# A helical minibinder against a HicB-like protein

The starting design is a 67-residue minibinder that lays two helices against a HicB-like protein from Pasteurellaceae.

Starting design: DEEIMRKVRRAIARDFPDPDDQHMTETVAKVAIRKAKREGTSRAELEATIAENMRILKPRADRLARQ

Target: MATKQQPNIIYIDHYPAIVSYVPELKMFRGKFLNTTGYCDFIADSVVGLYQEGKISLDEYLADCRENGIVAFEQEKQKTFTLRYDETLSELVTQQAKARGISINHLIIEAIEQHLAQRL

Predicted starting complex, target first:
Amino acid sequence: MATKQQPNIIYIDHYPAIVSYVPELKMFRGKFLNTTGYCDFIADSVVGLYQEGKISLDEYLADCRENGIVAFEQEKQKTFTLRYDETLSELVTQQAKARGISINHLIIEAIEQHLAQRL
Amino acid sequence: DEEIMRKVRRAIARDFPDPDDQHMTETVAKVAIRKAKREGTSRAELEATIAENMRILKPRADRLARQ
């Protein structure tokens, strides 16, 4: 299955890190996503980013184990009550049923598609 | 080297109030140390590189703190 490419995200041992440019240093900074503490790395090449990222990740995970710290935040989900007309509700329900997915899944997909189109 | 990092952390605490800048600046120093060990760079040259990197990063940190 092809992975959707995010231009500023790389994966190290299956963990995502966001990469940004630091013009003052002419280097790139990677920062692992959803960590409870700081886990970042610095390099001036793609090879270097993967090397330094692996070192940083391994040290971070080891430190978390030694100190009894949960390395990653629990999935951050928001909930709210969505209110909409009965007609829209029926259409949403019919479409979710036709696709074999939940109403929640359908709504999330619609939001993601809308946001992706505006990029 | 623990001695170099103690000096670095002291300077970071003094000059970089934002936690994200503190961690980034510390990481830059750690990478420089790792590179110096790999390449056989002298201690004097390594310390100069670390000082220069911190000097370069301070104006960036000051601008971000004003936001």
């Amino acid at each position: 299955m092809a992975t959707k490419q995010q231009p500023n995200i790389i994966y190290i041992d299956h963990y995502p890190a966001i990469v940004s440019y630091v013009p003052e240093l002419k280097m790139f900074r990677g920062k692992f996503l959803n960590t409870t503490g700081y886990c970042d790395f610095i390099a001036d090449s793609v090879v270097g980013l993967y090397q330094e990222g692996k070192i940083s990740l391994d040290e971070y995970l080891a430190d978390c184990r030694e100190n009894g710290i949960v390395a990653f935040e629990q999935e951050k989900q928001k909930t709210f009550t969505l209110r909409y007309d009965e007609t829209l509700s029926e259409l949403v329900t019919q479409q979710a049923k036709a696709r074999g997915i939940s109403i929640n899944h359908l709504i999330i997909e619609a939001i993601e598609q809308h946001l992706a189109q505006r990029l | 080297d623990e001695e170099i990092m103690r000096k670095v952390r002291r300077a970071i605490a003094r000059d970089f109030p934002d936690p994200d800048d503190q961690h980034m600046t510390e990481t830059v120093a750690k990478v420089a140390i790792r590179k110096a060990k790999r390449e056989g760079t002298s201690r004097a040259e390594l310390e100069a590189t670390i000082a220069e990197n911190m000097r370069i990063l301070k104006p960036r940190a000051d601008r971000l703190a004003r936001q």

Binder helix 2 crosses the target's strands. At one end, its D20 pairs with target R29 and K31. In the middle, its T27 rests on target D40, F41 and I42, and farther along its R34 reaches E52 on a target helix. Binder helix 3 covers the target loop bearing E24 and L25.

All structures and changes in binding described here are predictions, not measurements.

## D20K and R34I

Binder D20 forms salt bridges with target R29 and K31 and a backbone hydrogen bond with Y38. Binder R34 pairs with target E52 and lies against I55. Changing both is computed to be strongly unfavorable, and no reliable bound arrangement emerges. Lysine probably meets repulsion from the basic pair, while isoleucine cannot balance E52. The starting sequence remains the working design.

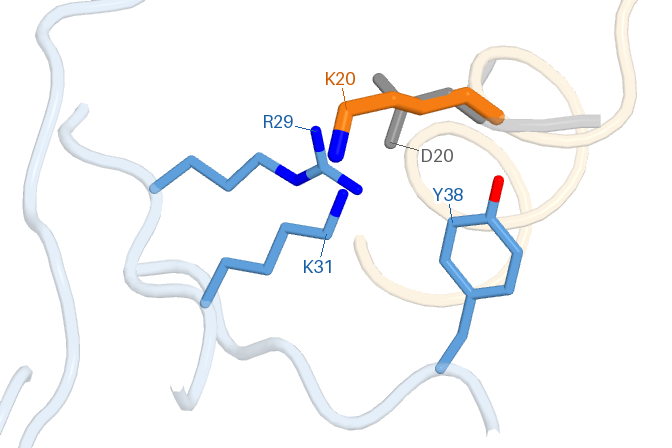
D20K overlaid on the earlier pose, with the old side chain gray, the new one orange, and target R29, K31 and Y38 blue. Here and below, any dashes link polar atoms that lie close in one sampled model; only those that persist from model to model count as bonds in the text.

## P19G, N53Y and R60Q

Binder P19 grazes target Y38, N53 rests on target L25, and R60 forms a salt bridge with target E24. The predicted effect is negative. G19 stays peripheral and Y53 reaches target L25 and M27, but Q60 finds no lasting partner, and binder R63 also releases E24. Lost charge pairing at this loop may outweigh the tyrosine's wider contact.

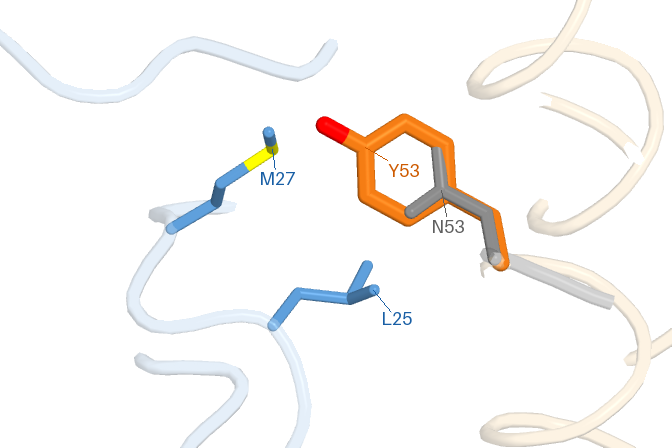
N53Y beside target L25 and M27.

## V28W and N53F

Binder V28 sits against target L25 and I42, and binder N53 shares L25. This step is computed to be unfavorable. Both aromatic replacements keep the same partners, so the contacts offer no clear explanation. The rings may simply be too bulky for a comfortable fit.

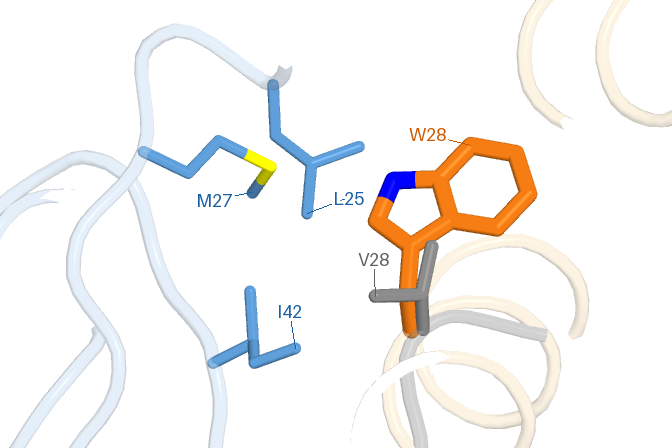
V28W among target L25, M27 and I42.

## D20E and T25V

Binder D20 engages target R29, K31 and Y38, whereas binder T25 has no persistent contact. The predicted effect is negative. E20 retains both salt bridges but loses the backbone hydrogen bond with Y38. Binder H23 gains a hydrogen bond to target D40, while binder R60 comes near the like charge of target R29. The longer acid may disturb the local geometry, although T25V could also contribute.

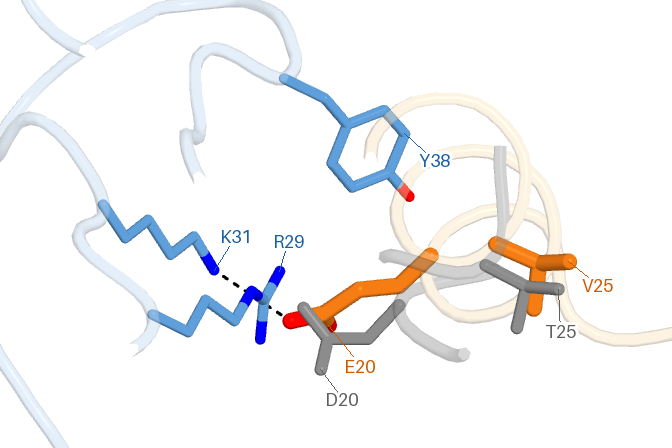
D20E and T25V with target R29, K31 and Y38.

## L57I and R60Y

Binder L57 leans on target L25, and R60 pairs with target E24. The changes are computed to be highly unfavorable. I57 and Y60 still touch those respective residues, but the salt bridge from position 60 disappears and nearby packing shifts. An uncharged ring seems a poor substitute for arginine opposite an acid.

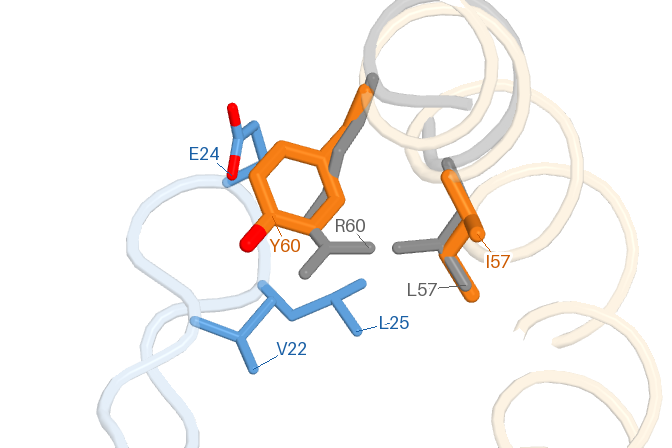
R60Y and L57I near target V22, E24 and L25.

## H23N, I56M and R60L

Binder H23 lies against target Y38, while I56 and R60 both meet target E24. The predicted effect is large and negative. N23 adds a backbone hydrogen bond with Y38, but M56 and L60 only brush the target loop, and binder D20 loses both salt bridges. Weakening two charged sites together probably accounts for the cost.

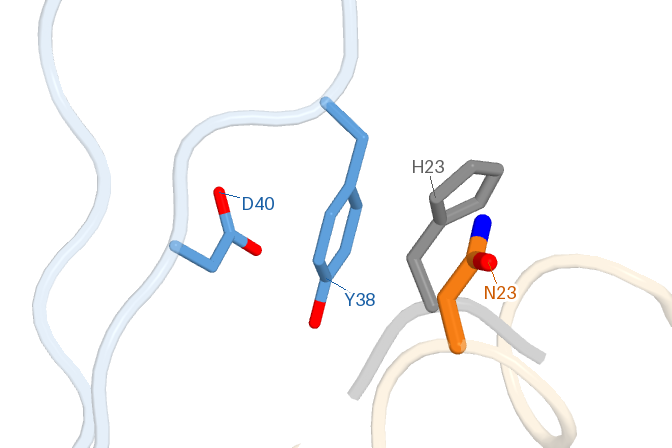
H23N beside target Y38 and D40.

## H23D, V28I and N53R

In the working design, H23 contacts target Y38, V28 contacts target L25 and I42, and N53 also meets L25. This combination is computed to be strongly unfavorable. The new residues keep these partners and R53 adds target M27, though binder D20 no longer lies against Y38. These shifts hardly explain so large a loss. Repulsion between binder D23 and target D40 is one possibility.

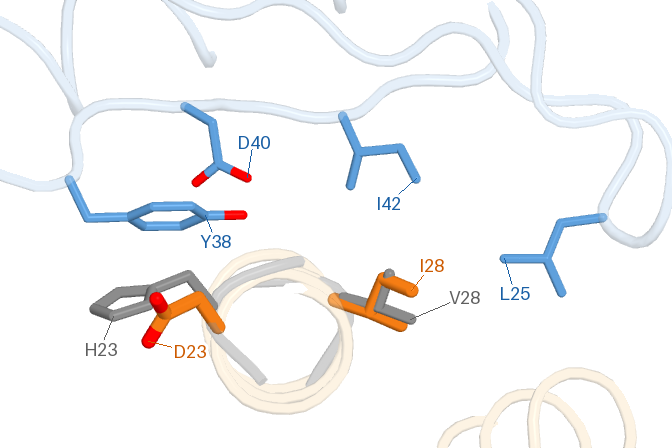
V28I and H23D with target L25, Y38, D40 and I42.

## D20E, R34F and R60Y

All three original binder residues form salt bridges: D20 with target R29 and K31, R34 with target E52, and R60 with target E24. The predicted effect is severely negative, and the binder cannot be placed with confidence. Since D20E still allowed a defined complex in an earlier step, removing the two arginines is the likelier cause.

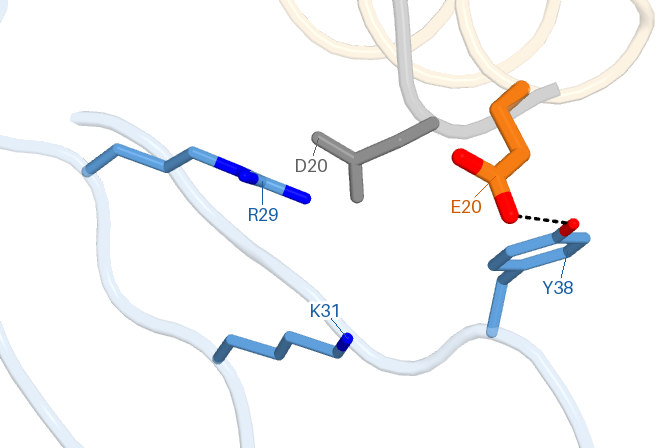
D20E near target R29, K31 and Y38.

## H23W and T27F

Binder H23 touches target Y38. Binder T27 hydrogen-bonds to target D40 and nestles against F41 and I42. The step is computed to be highly unfavorable. W23 stays on Y38, but F27 touches only D40, without the hydrogen bond, and binder D20 loses its bridge to target K31. Large rings plausibly keep the helix from seating closely on the strand.

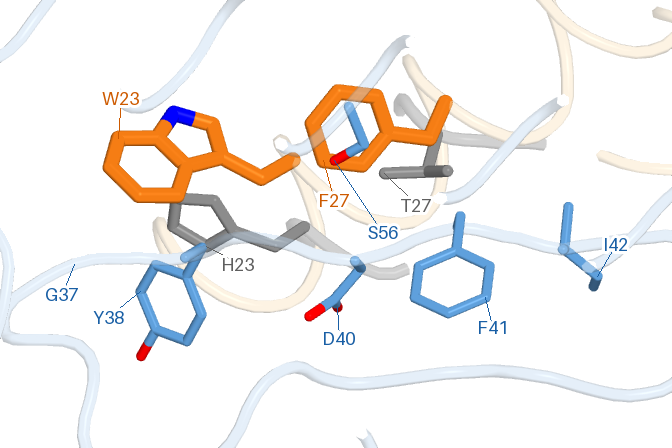
T27F and H23W with target Y38, D40, F41 and I42.

## N53T and L57N

Binder N53 and L57 both cover target L25. Replacing them has a strongly negative predicted effect. T53 loses steady contact, N57 scarcely reaches L25, and binder R60 separates from target E24. Covering the nonpolar leucine may therefore help hold the neighboring charge pair in place.

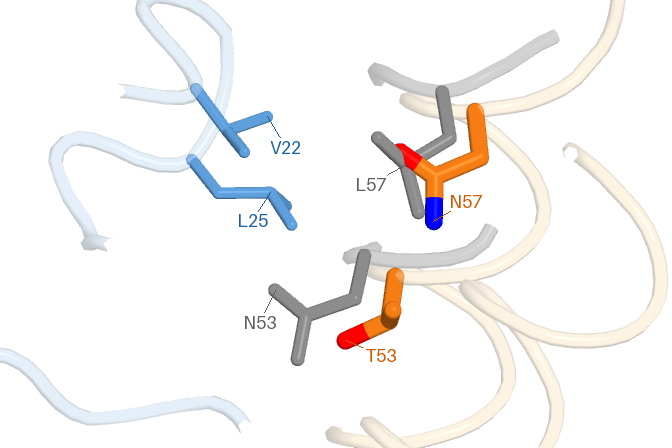
L57N and N53T near target V22 and L25.

## H23Q and M24E

Binder H23 rests on target Y38, and binder M24 lies along target R29. The changes are computed to be favorable, and both enter the working design. Q23 keeps Y38 and hydrogen-bonds to target D40, while the binder's new E24 adds a salt bridge to R29. A neutral donor suits the aspartate and an acid suits the arginine, so either could supply the gain.

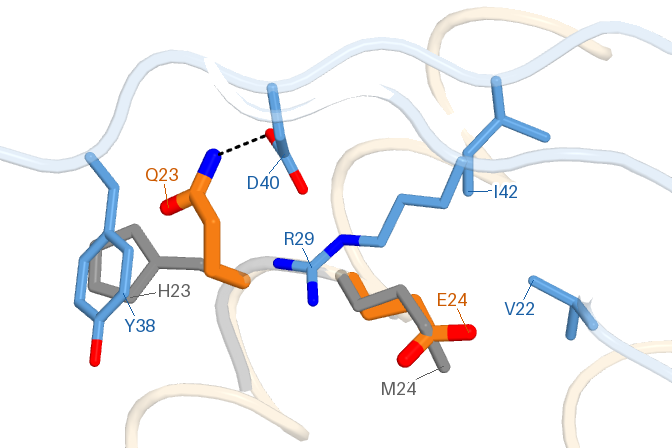
M24E and H23Q with target R29, Y38 and D40.

## R10E, T41A and A44E

Binder R10 in helix 1, T41 in a loop and A44 in helix 3 make no sustained contact with the target. The predicted effect is essentially neutral. The replacements make none either, which probably explains the tolerance. They are not carried forward.

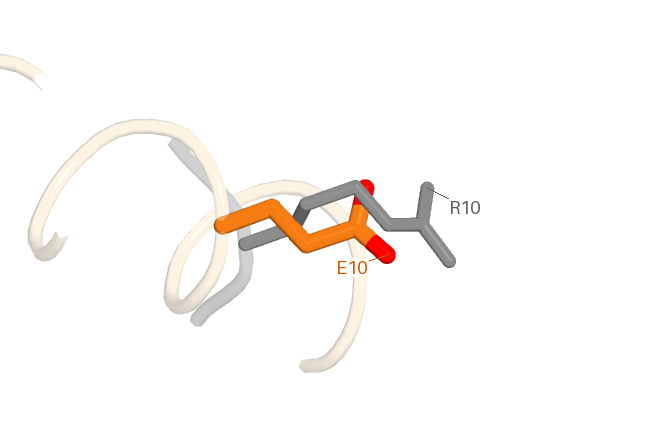
R10E, with no target residue close enough to show.

## P19F and R60H

Binder P19 lightly touches target Y38, and R60 pairs with target E24. This step is computed to be strongly unfavorable, leaving the bound orientation uncertain. Histidine is shorter than arginine and mostly uncharged, so it probably cannot sustain the salt bridge. Replacing proline may also disturb the start of helix 2.

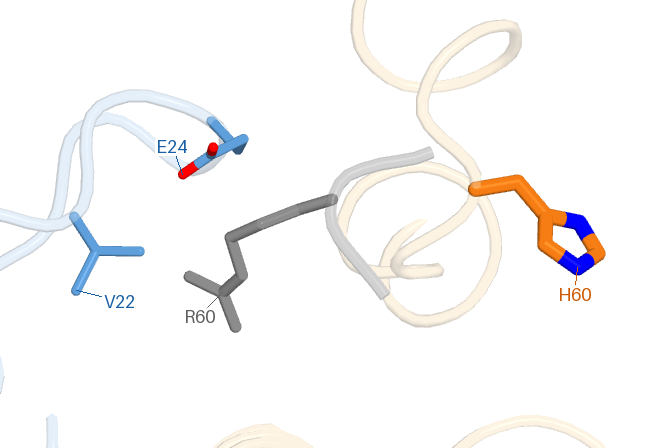
R60H overlaid on the earlier pose, near target V22 and E24.

## R34K, L57M and R60K

Binder R34 and R60 pair with target E52 and E24, respectively, while L57 now touches target E24 and L25. The predicted effect is large and negative, with no dependable model of the complex. Charge is conserved, so arginine's reach and hydrogen-bonding geometry, leucine's branched shape, or both appear to matter.

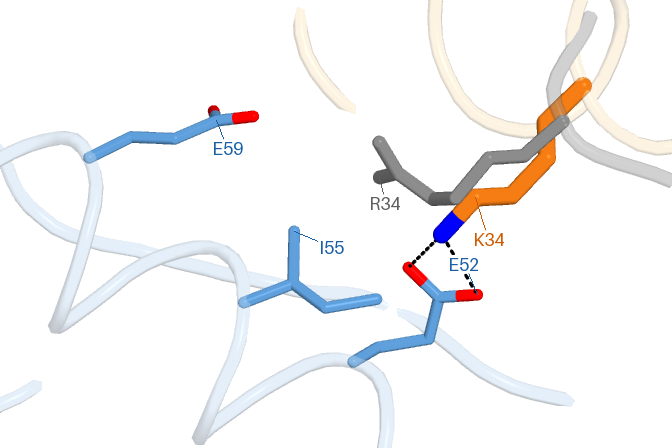
R34K near target E52, I55 and E59.

## E24M and V28T

Binder E24 bridges to target R29, and binder V28 meets target L25 and I42. Computed binding is about unchanged, and the working design stays as it is. M24 lies against target V22 and R29, while T28 keeps only L25. The salt bridge from position 24 thus seems dispensable. That points toward Q23 as the source of the earlier gain, although V28T clouds the comparison.

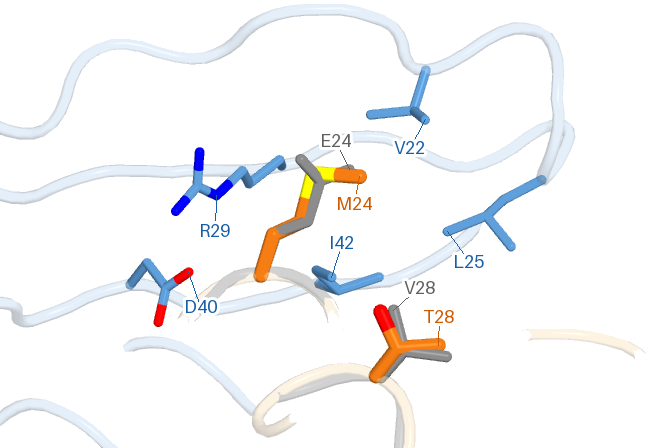
E24M and V28T with target V22, L25, R29 and I42.

## V28A, V31F and A44E

Binder V28 touches target L25 and I42, binder V31 touches target I42 and E52, and binder A44 has no regular partner. The predicted effect is positive, and all three changes are kept.

F31 spreads across target M27, I42, A43, D44 and E52, while A28 makes only glancing contact. Binder K35 gains a salt bridge to target D44, and binder E24 loses its bridge to target R29. Binder E44 stays off the interface. The ring's broader packing is a likely source of the gain, perhaps with alanine making room one turn away, but neither change is tested alone.

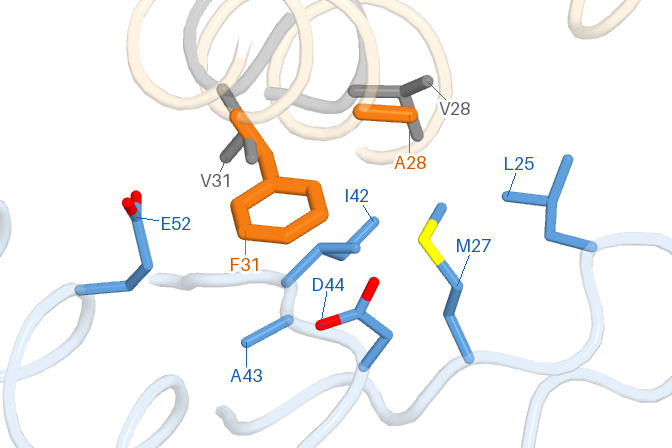
V31F and V28A among target L25, M27, I42, A43, D44 and E52.

## The resulting design

The best design carries H23Q, M24E, V28A, V31F and A44E. Its binding is computed to be far more favorable than that of the start, and its interface is predicted with confidence.

Final design: DEEIMRKVRRAIARDFPDPDDQQETETAAKFAIRKAKREGTSREELEATIAENMRILKPRADRLARQ

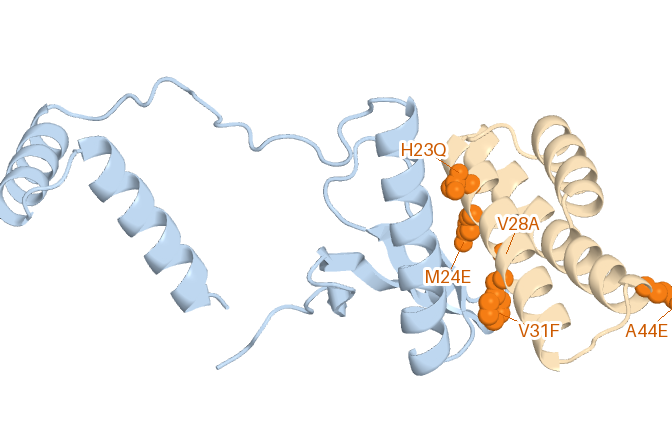
The final complex, with the target pale blue, the binder pale orange and the changed side chains as orange spheres.

## What this target wants from a binder

The predictions favor three charged anchors on the binder: aspartate at 20 for target R29 and K31, arginine at 34 for target E52, and arginine at 60 for target E24. Every step that alters one is computed to be unfavorable, even when charge is preserved, though each such step includes other changes.

Between the anchors, the favored binder has glutamine at 23 and a compact threonine at 27, both hydrogen-bonding to target D40. Phenylalanine at 31, accompanied by a small residue at 28, covers the patch around target M27 and I42, and lysine at 35 reaches target D44. Binder N53, I56 and L57 cover the target's E24–L25 loop. Binder position 24 appears to accept glutamate or methionine, and positions 10, 41 and 44 seem tolerant.

The predictions argue against a positive charge at binder position 20, an acid at 23, bulky rings at 23, 27, 28 or 53, and changes that leave target L25 uncovered.